# Shaping a nanobody against an HPr phosphocarrier protein

Our target is an HPr family protein from Ruminococcus sp., a family of small carriers known for relaying phosphate groups during bacterial sugar uptake. The site we will look at combines a mostly helical surface with neighboring loops, and offers both charged and nonpolar side chains.

Target sequence: MVSKKVTLVNAQGFHMRPADDFVNAVKKFPCKVTMMHNGKSVNLMNKMFIIASAIKCGQEVEIICDGPEEEAALAELTGMIENGFGE

Starting nanobody (VHH): QVQLVESGGGLVQAGGSLRLSCAASRSNIRILEWGWYRQAPGKQRELVADISIDGSTSYADSVKGRFTIARDNAKNTAYLQMNSLKPEDTAVYYCNAFILLGSFQELWGQGTQVTVSS

This is the structural model for those sequences.
Amino acid sequence: MVSKKVTLVNAQGFHMRPADDFVNAVKKFPCKVTMMHNGKSVNLMNKMFIIASAIKCGQEVEIICDGPEEEAALAELTGMIENGFGE
Amino acid sequence: QVQLVESGGGLVQAGGSLRLSCAASRSNIRILEWGWYRQAPGKQRELVADISIDGSTSYADSVKGRFTIARDNAKNTAYLQMNSLKPEDTAVYYCNAFILLGSFQELWGQGTQVTVSS
């Protein structure tokens, strides 16, 4: 199990396109992926749950990966957030 | 019950333009975000454009500069203006909305076919 805390840097935060990109990226990995925000887990099965969490620019999340390819998953998923989803 | 209904699809020659519309079946609801997805045969559905409640937009790289998303909040309608169409834009286009109606809900339209002939 590996984890990292990262801060959103893109102006719109987790709006539709980043949420869509993130869910699609999570699906590529065989490990369990958990995202924590304000002490609560965010459901990563559908982008609407991420959007509903209203995670804004400057807010922190923790990404937790547990299972096969957990280090590759953590690196890719946190990298997406750190790069501001190319925005 | 809120439904999204797409319109404006059809057959167009390469280089041509189409304007898609997506209307919510109910007025006086809060639509937070609109998106347009497309799915070509044998491919995964992809997000091509989205617009937030504040008017901020984003686009897939493959459509930047050619497609424009807009929203009309008074009509609860989203539009996708598609210019300089290419055969690779051929797909079923779906509108998607994230709404607040008592609770947060995701809605999908039935899809409209866009076919771009060479």

Residues are numbered sequentially along each chain, without an antibody numbering scheme. All the structures and binding effects here come from a predictive model, not from bench experiments.

At the outset, the nanobody's CDR1 and CDR2 face target Q12, H15, M16 and R17. Its framework meets M16, R17, D20 and K47, while CDR3 covers N46, K47, M48, I51 and A52. Each variant is built on the best design so far, which we call the template, and is compared with it.

## 1. E106G

We begin in CDR3, replacing E106 with glycine. This glutamate forms a salt bridge with target K47, hydrogen bonds to N46 and rests against M48.

The variant ranks worse, so the starting design remains our template. G106 only grazes M48. With no side chain, it cannot pair with the lysine or the asparagine, which probably accounts for the loss.

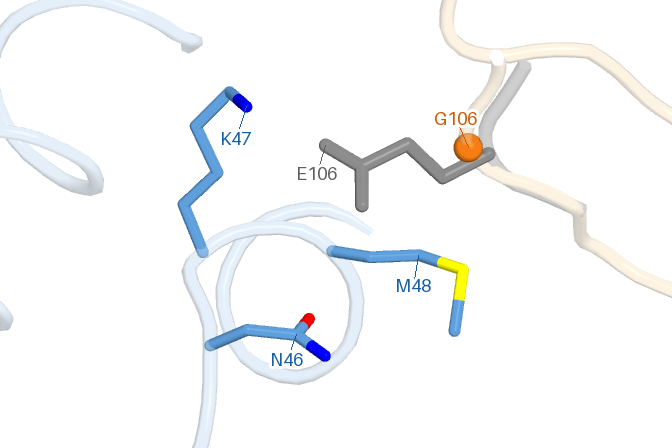
E106G beside target N46, K47 and M48, with the old side chain in gray, the new one in orange and target residues in blue. The close-ups each come from a single predicted structure, whose polar contacts are dashed; some don't hold up in repeat predictions, and the text doesn't count them.

## 2. S56Y

Over in CDR2, S56 lies against target Q12. Here it becomes tyrosine.

This change is predicted to be advantageous, and the variant becomes the template. Y56 keeps the contact with Q12 and reaches H15 as well. A broad, flat ring can plausibly cover more of this loop surface than a small serine can.

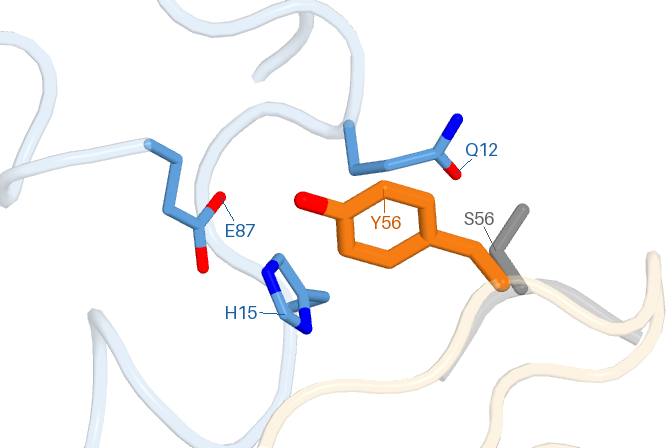
S56Y with target Q12, H15 and E87.

## 3. Y56E and E106H

Now take two changes together. Y56, which covers target Q12 and H15, becomes glutamate, and E106, which pairs with K47 and touches M48, becomes histidine.

The variant ranks far worse, and we keep the template. No reliable binding arrangement emerges, so there are no new contacts to inspect. Losing the ring could matter, as could losing the negative charge beside K47, but we cannot apportion the blame.

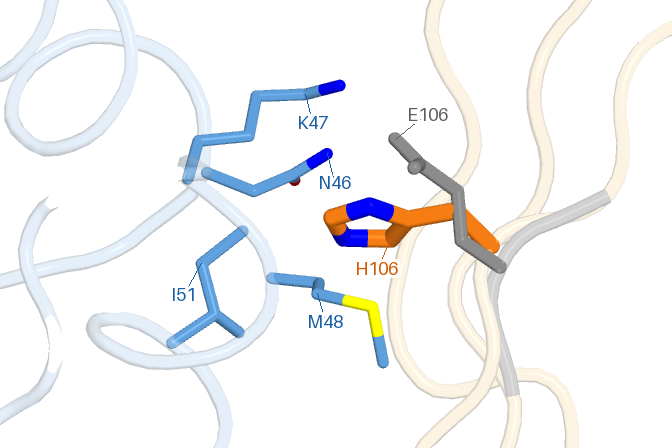
E106H near target N46, K47, M48 and I51, with the variant overlaid on the earlier pose.

## 4. F104Y and E106L

Both of these changes sit in CDR3. F104, resting on target A52, becomes tyrosine, while leucine replaces E106, the partner of K47 and neighbor of M48.

Together they are predicted to be severely damaging and are dropped. The nanobody's placement becomes uncertain. Leucine cannot form a salt bridge, and tyrosine brings a hydroxyl toward a nonpolar patch; either might contribute.

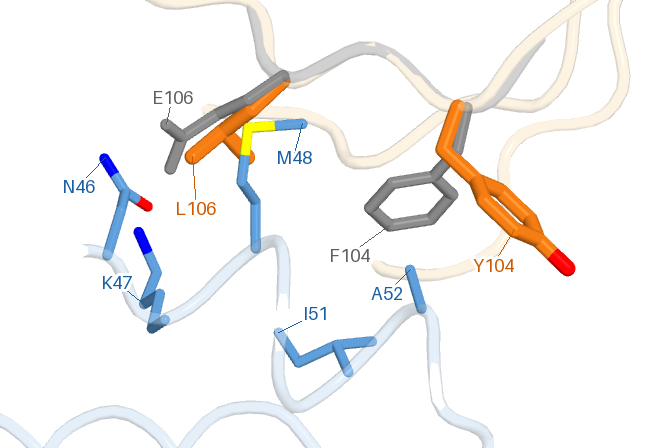
E106L and F104Y by target N46, K47, M48, I51 and A52, with the variant superimposed on the earlier pose.

## 5. S58D and F104L

In CDR2, S58 hydrogen bonds to target R17. This variant puts aspartate there and also swaps F104, the contact for A52, for leucine.

The pair ranks much worse, leaving the template as it is. You might expect aspartate to suit an arginine, but we get no dependable model of the complex, and the two effects cannot be separated.

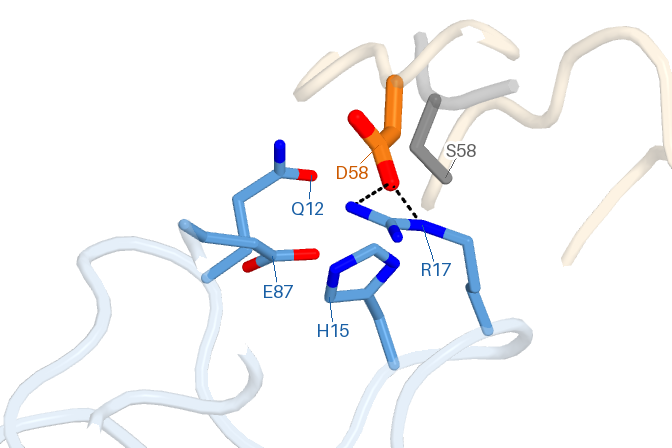
S58D among target Q12, H15, R17 and E87.

## 6. F104I

What happens when position 104 changes alone? The phenylalanine lying against target A52 becomes isoleucine.

This ranks worse, so F104 stays. I104 still touches A52, and the contacts alone do not explain the drop. Perhaps a broad ring covers that small alanine better than a branched chain does.

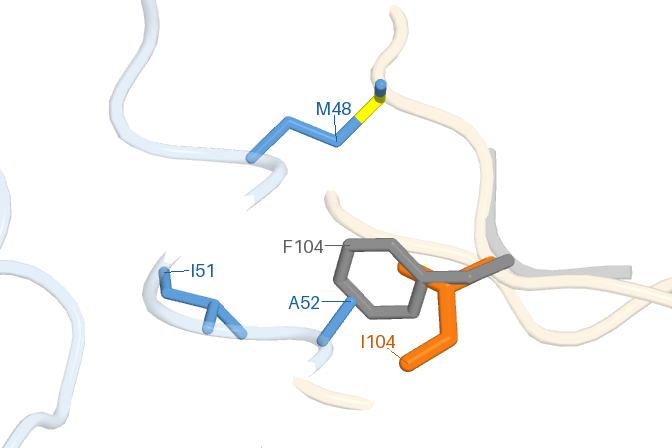
F104I facing target M48, I51 and A52.

## 7. E33D

We move to CDR1, where E33 lies against target H15 and M16 and hydrogen bonds to the backbone of M16. Aspartate keeps its charge but is one carbon shorter.

The change is predicted to be highly damaging, and we retain E33. The model no longer settles on a trustworthy pose. Reach is a likely explanation: a backbone partner has little freedom to move toward a shortened side chain.

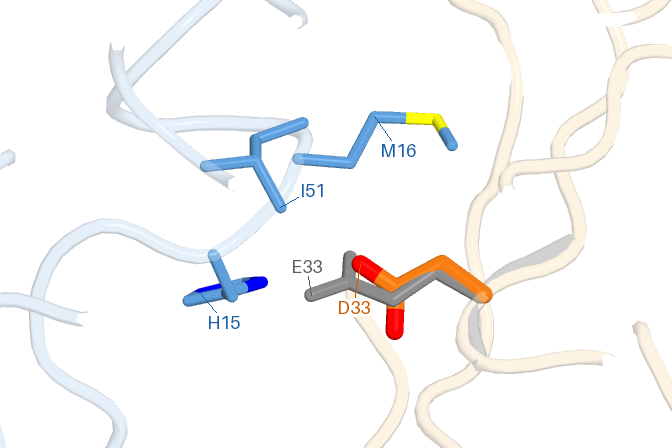
E33D near target H15, M16 and I51, with the variant placed on the earlier pose.

## 8. S58K

Back in CDR2, lysine replaces S58, the serine that hydrogen bonds to target R17.

Compared with the template, this ranks far worse and is set aside. The docking is too uncertain to give contacts. A long, positive side chain could both crowd the arginine and repel it.

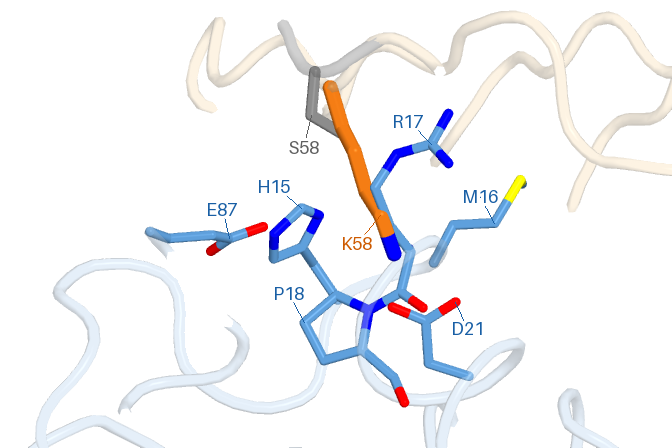
S58K near target H15, M16, R17, P18, D21 and E87, with the variant overlaid on the earlier pose.

## 9. S52Q and Y56N

This variant places two amides in CDR2. Glutamine replaces S52, which has no consistent target contact, and asparagine replaces Y56, which spans target Q12 and H15.

The combination ranks worse, so neither change is kept. Q52 now touches Q12 and H15, while N56 rests on Q12 and hydrogen bonds to it but loses H15. These additions may fail to make up for the missing ring, though glutamine could carry a cost of its own.

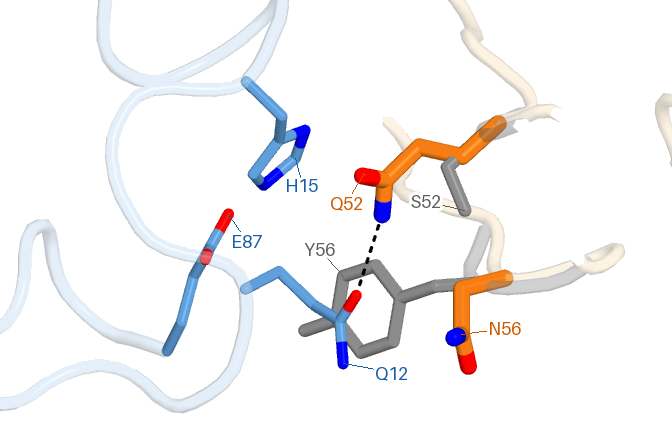
Y56N and S52Q alongside target Q12, H15 and E87.

## 10. S52T and Y56F

At the same two positions, the largely unengaged S52 becomes threonine, and Y56, lying on target Q12 and H15, becomes phenylalanine.

This variant ranks better and takes over as the template. T52 touches H15, and F56 contacts Q12, H15 and E87. Nearby, the nanobody's D50 now leans against target R17. Adding a methyl group while keeping a ring may give a snugger fit around the histidine, but neither change can be credited alone.

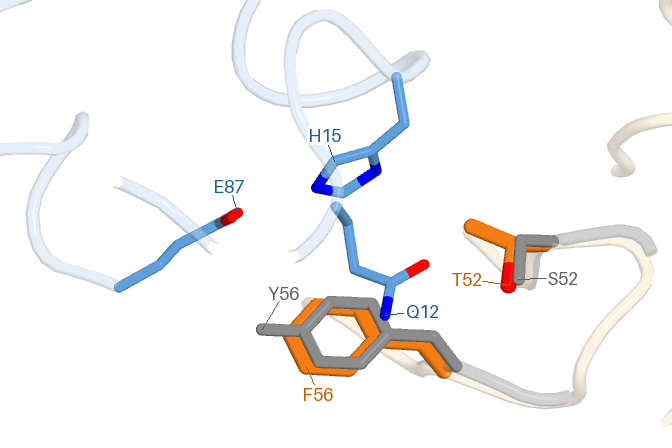
Y56F and S52T alongside target Q12, H15 and E87.

## 11. S58Y and Y59D

In this template, S58 sits against target R17, and its CDR2 neighbor Y59 just brushes the same arginine. They become tyrosine and aspartate, respectively.

The prediction is that this pair is very damaging, and we discard it. No convincing arrangement of the two proteins is found. A ring may be too bulky at 58, or removing Y59 may unsettle the nanobody's local structure.

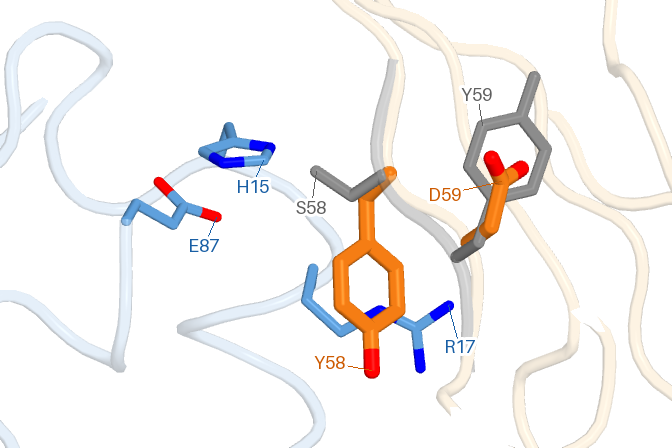
S58Y and Y59D near target H15, R17 and E87, with the variant superimposed on the earlier pose.

## 12. F56L

F56 currently contacts target Q12, H15 and E87. Leucine keeps the position hydrophobic while removing the ring.

The variant ranks far worse, so F56 stays. L56 reaches only Q12, and the nanobody's D50 loses its contact with target R17. Since this is a single change, it suggests that hydrophobicity is not enough here: the ring's shape and its reach to H15 seem to matter.

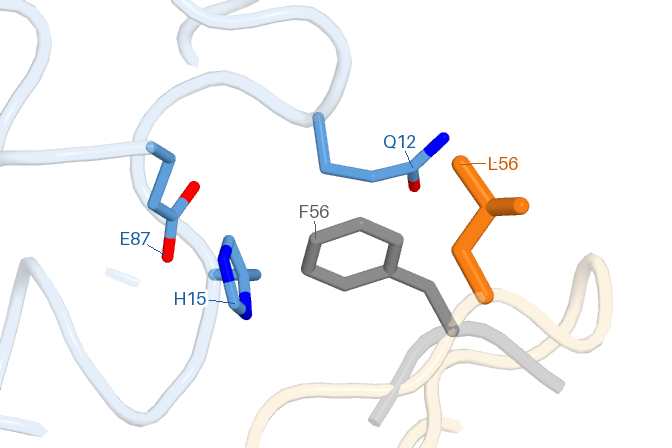
F56L with target Q12, H15 and E87.

## 13. F56M and E106G

Next, methionine replaces F56 over target Q12, H15 and E87, while glycine replaces E106, which bridges to K47 and touches M48.

These changes are predicted to be strongly damaging, and the template stands. M56 retains only Q12, G106 scarcely meets M48, and the nanobody's D50 again loses target R17. The pattern echoes both F56L and E106G, so both changes probably contribute.

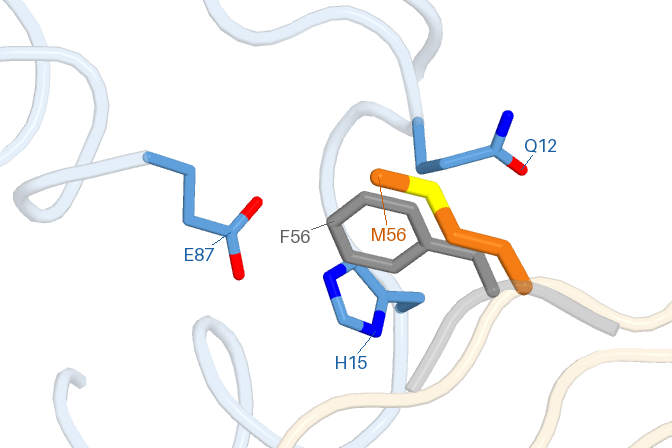
F56M with target Q12, H15 and E87.

## 14. F98I

In CDR3, F98 lies against target M48 and I51. Here we try isoleucine.

The variant ranks better, giving us a new template. I98 keeps both contacts. Elsewhere, the nanobody's E106 regains its hydrogen bond to target N46, while F56 loses touch with E87. A smaller hydrophobic side chain may let CDR3 settle more comfortably against the helix, although the contacts do not establish that.

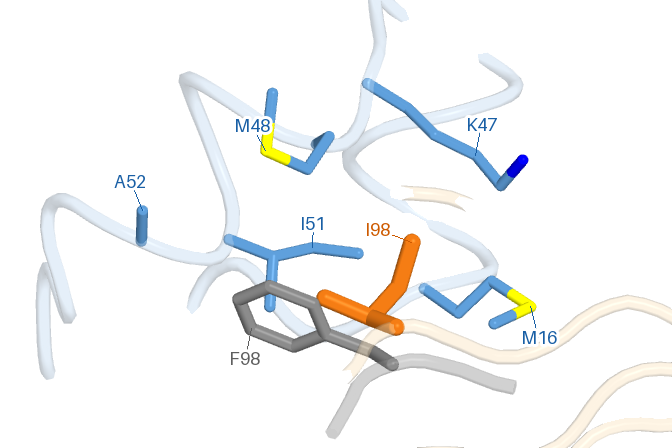
F98I among target M16, K47, M48, I51 and A52.

## 15. E33L and G35R

Two changes now fall in CDR1. Leucine replaces E33, which touches target H15 and M16 and bonds to the M16 backbone. Arginine replaces G35, which only skims M16.

This ranks much worse and is not carried forward. The nanobody adopts a different pose, with L33 against target A52 and A54, and R35 making no lasting target contact. The lost hydrogen bond, the added bulk of arginine, or both could have displaced it.

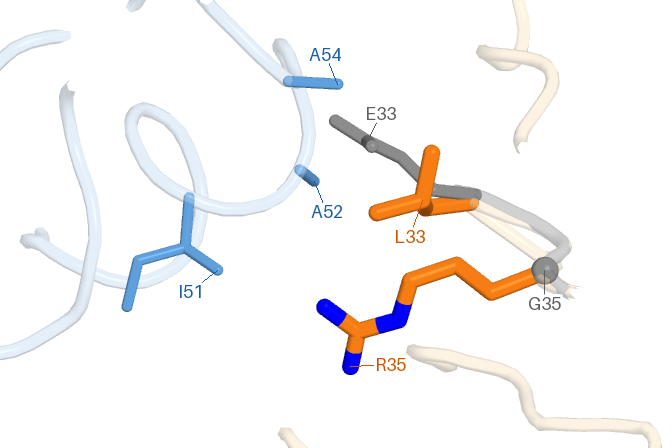
E33L and G35R with target I51, A52 and A54, with the old binder overlaid on the new pose.

## 16. S58D

We return to S58, which touches target R17 and hydrogen bonds to it. This time aspartate goes in by itself.

The variant ranks worse, and we keep serine. D58 does form a salt bridge with R17 and touches both it and H15, but it also lies near the negative E87. Meanwhile, the backbones of nanobody L47 and V48 lose their hydrogen bonds to R17, and L47 loses target D20. Repulsion and the disturbed framework contacts probably outweigh the new charge pair.

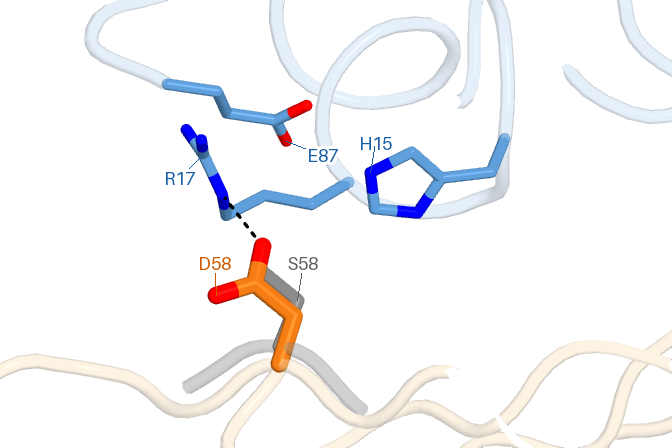
S58D among target H15, R17 and E87.

## What this target wants from a binder

The best design overall is variant 14, which carries S52T, S56F and F98I. It ranks far better than the start, and its interface is predicted with confidence.

Final sequence: QVQLVESGGGLVQAGGSLRLSCAASRSNIRILEWGWYRQAPGKQRELVADITIDGFTSYADSVKGRFTIARDNAKNTAYLQMNSLKPEDTAVYYCNAIILLGSFQELWGQGTQVTVSS

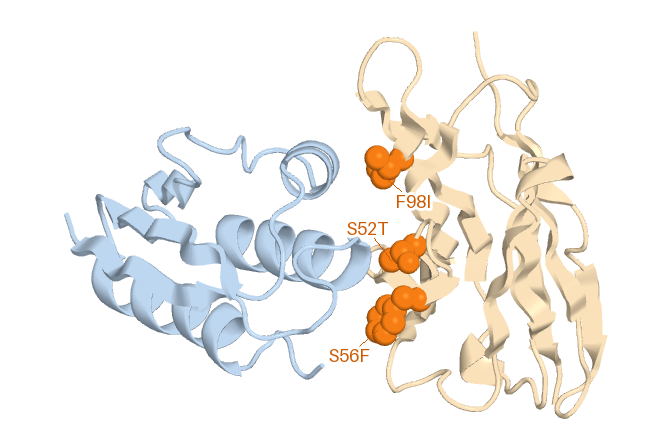
The whole final complex, with the target in pale blue, the binder in pale orange and side chains that differ from the start as orange spheres.

Around target Q12 and H15, the predictions favor an aromatic ring at nanobody position 56, with threonine at 52 as its companion in the best design. At 33 they favor glutamate, long enough to reach the backbone of target M16.

Beside target R17, they favor a small, neutral serine at 58. In the final model, that arginine also forms a salt bridge with nanobody D50 and hydrogen bonds with the backbones of L47 and V48. Nanobody Y37 bonds to target D20 and K47, and N96 to K47. These five supporting positions are never varied, so their preferences remain untested.

In CDR3, the predictions favor glutamate at 106 for target K47 and N46, and hydrophobic cover for M48, I51 and A52. Shape is specific to the position: isoleucine is preferred to phenylalanine at 98, and the reverse holds at 104.

They weigh against shortening E33, removing the acid at 106, trading the ring at 56 for an aliphatic chain, and putting either charge at 58. Above all, judge a new contact together with the ones it displaces.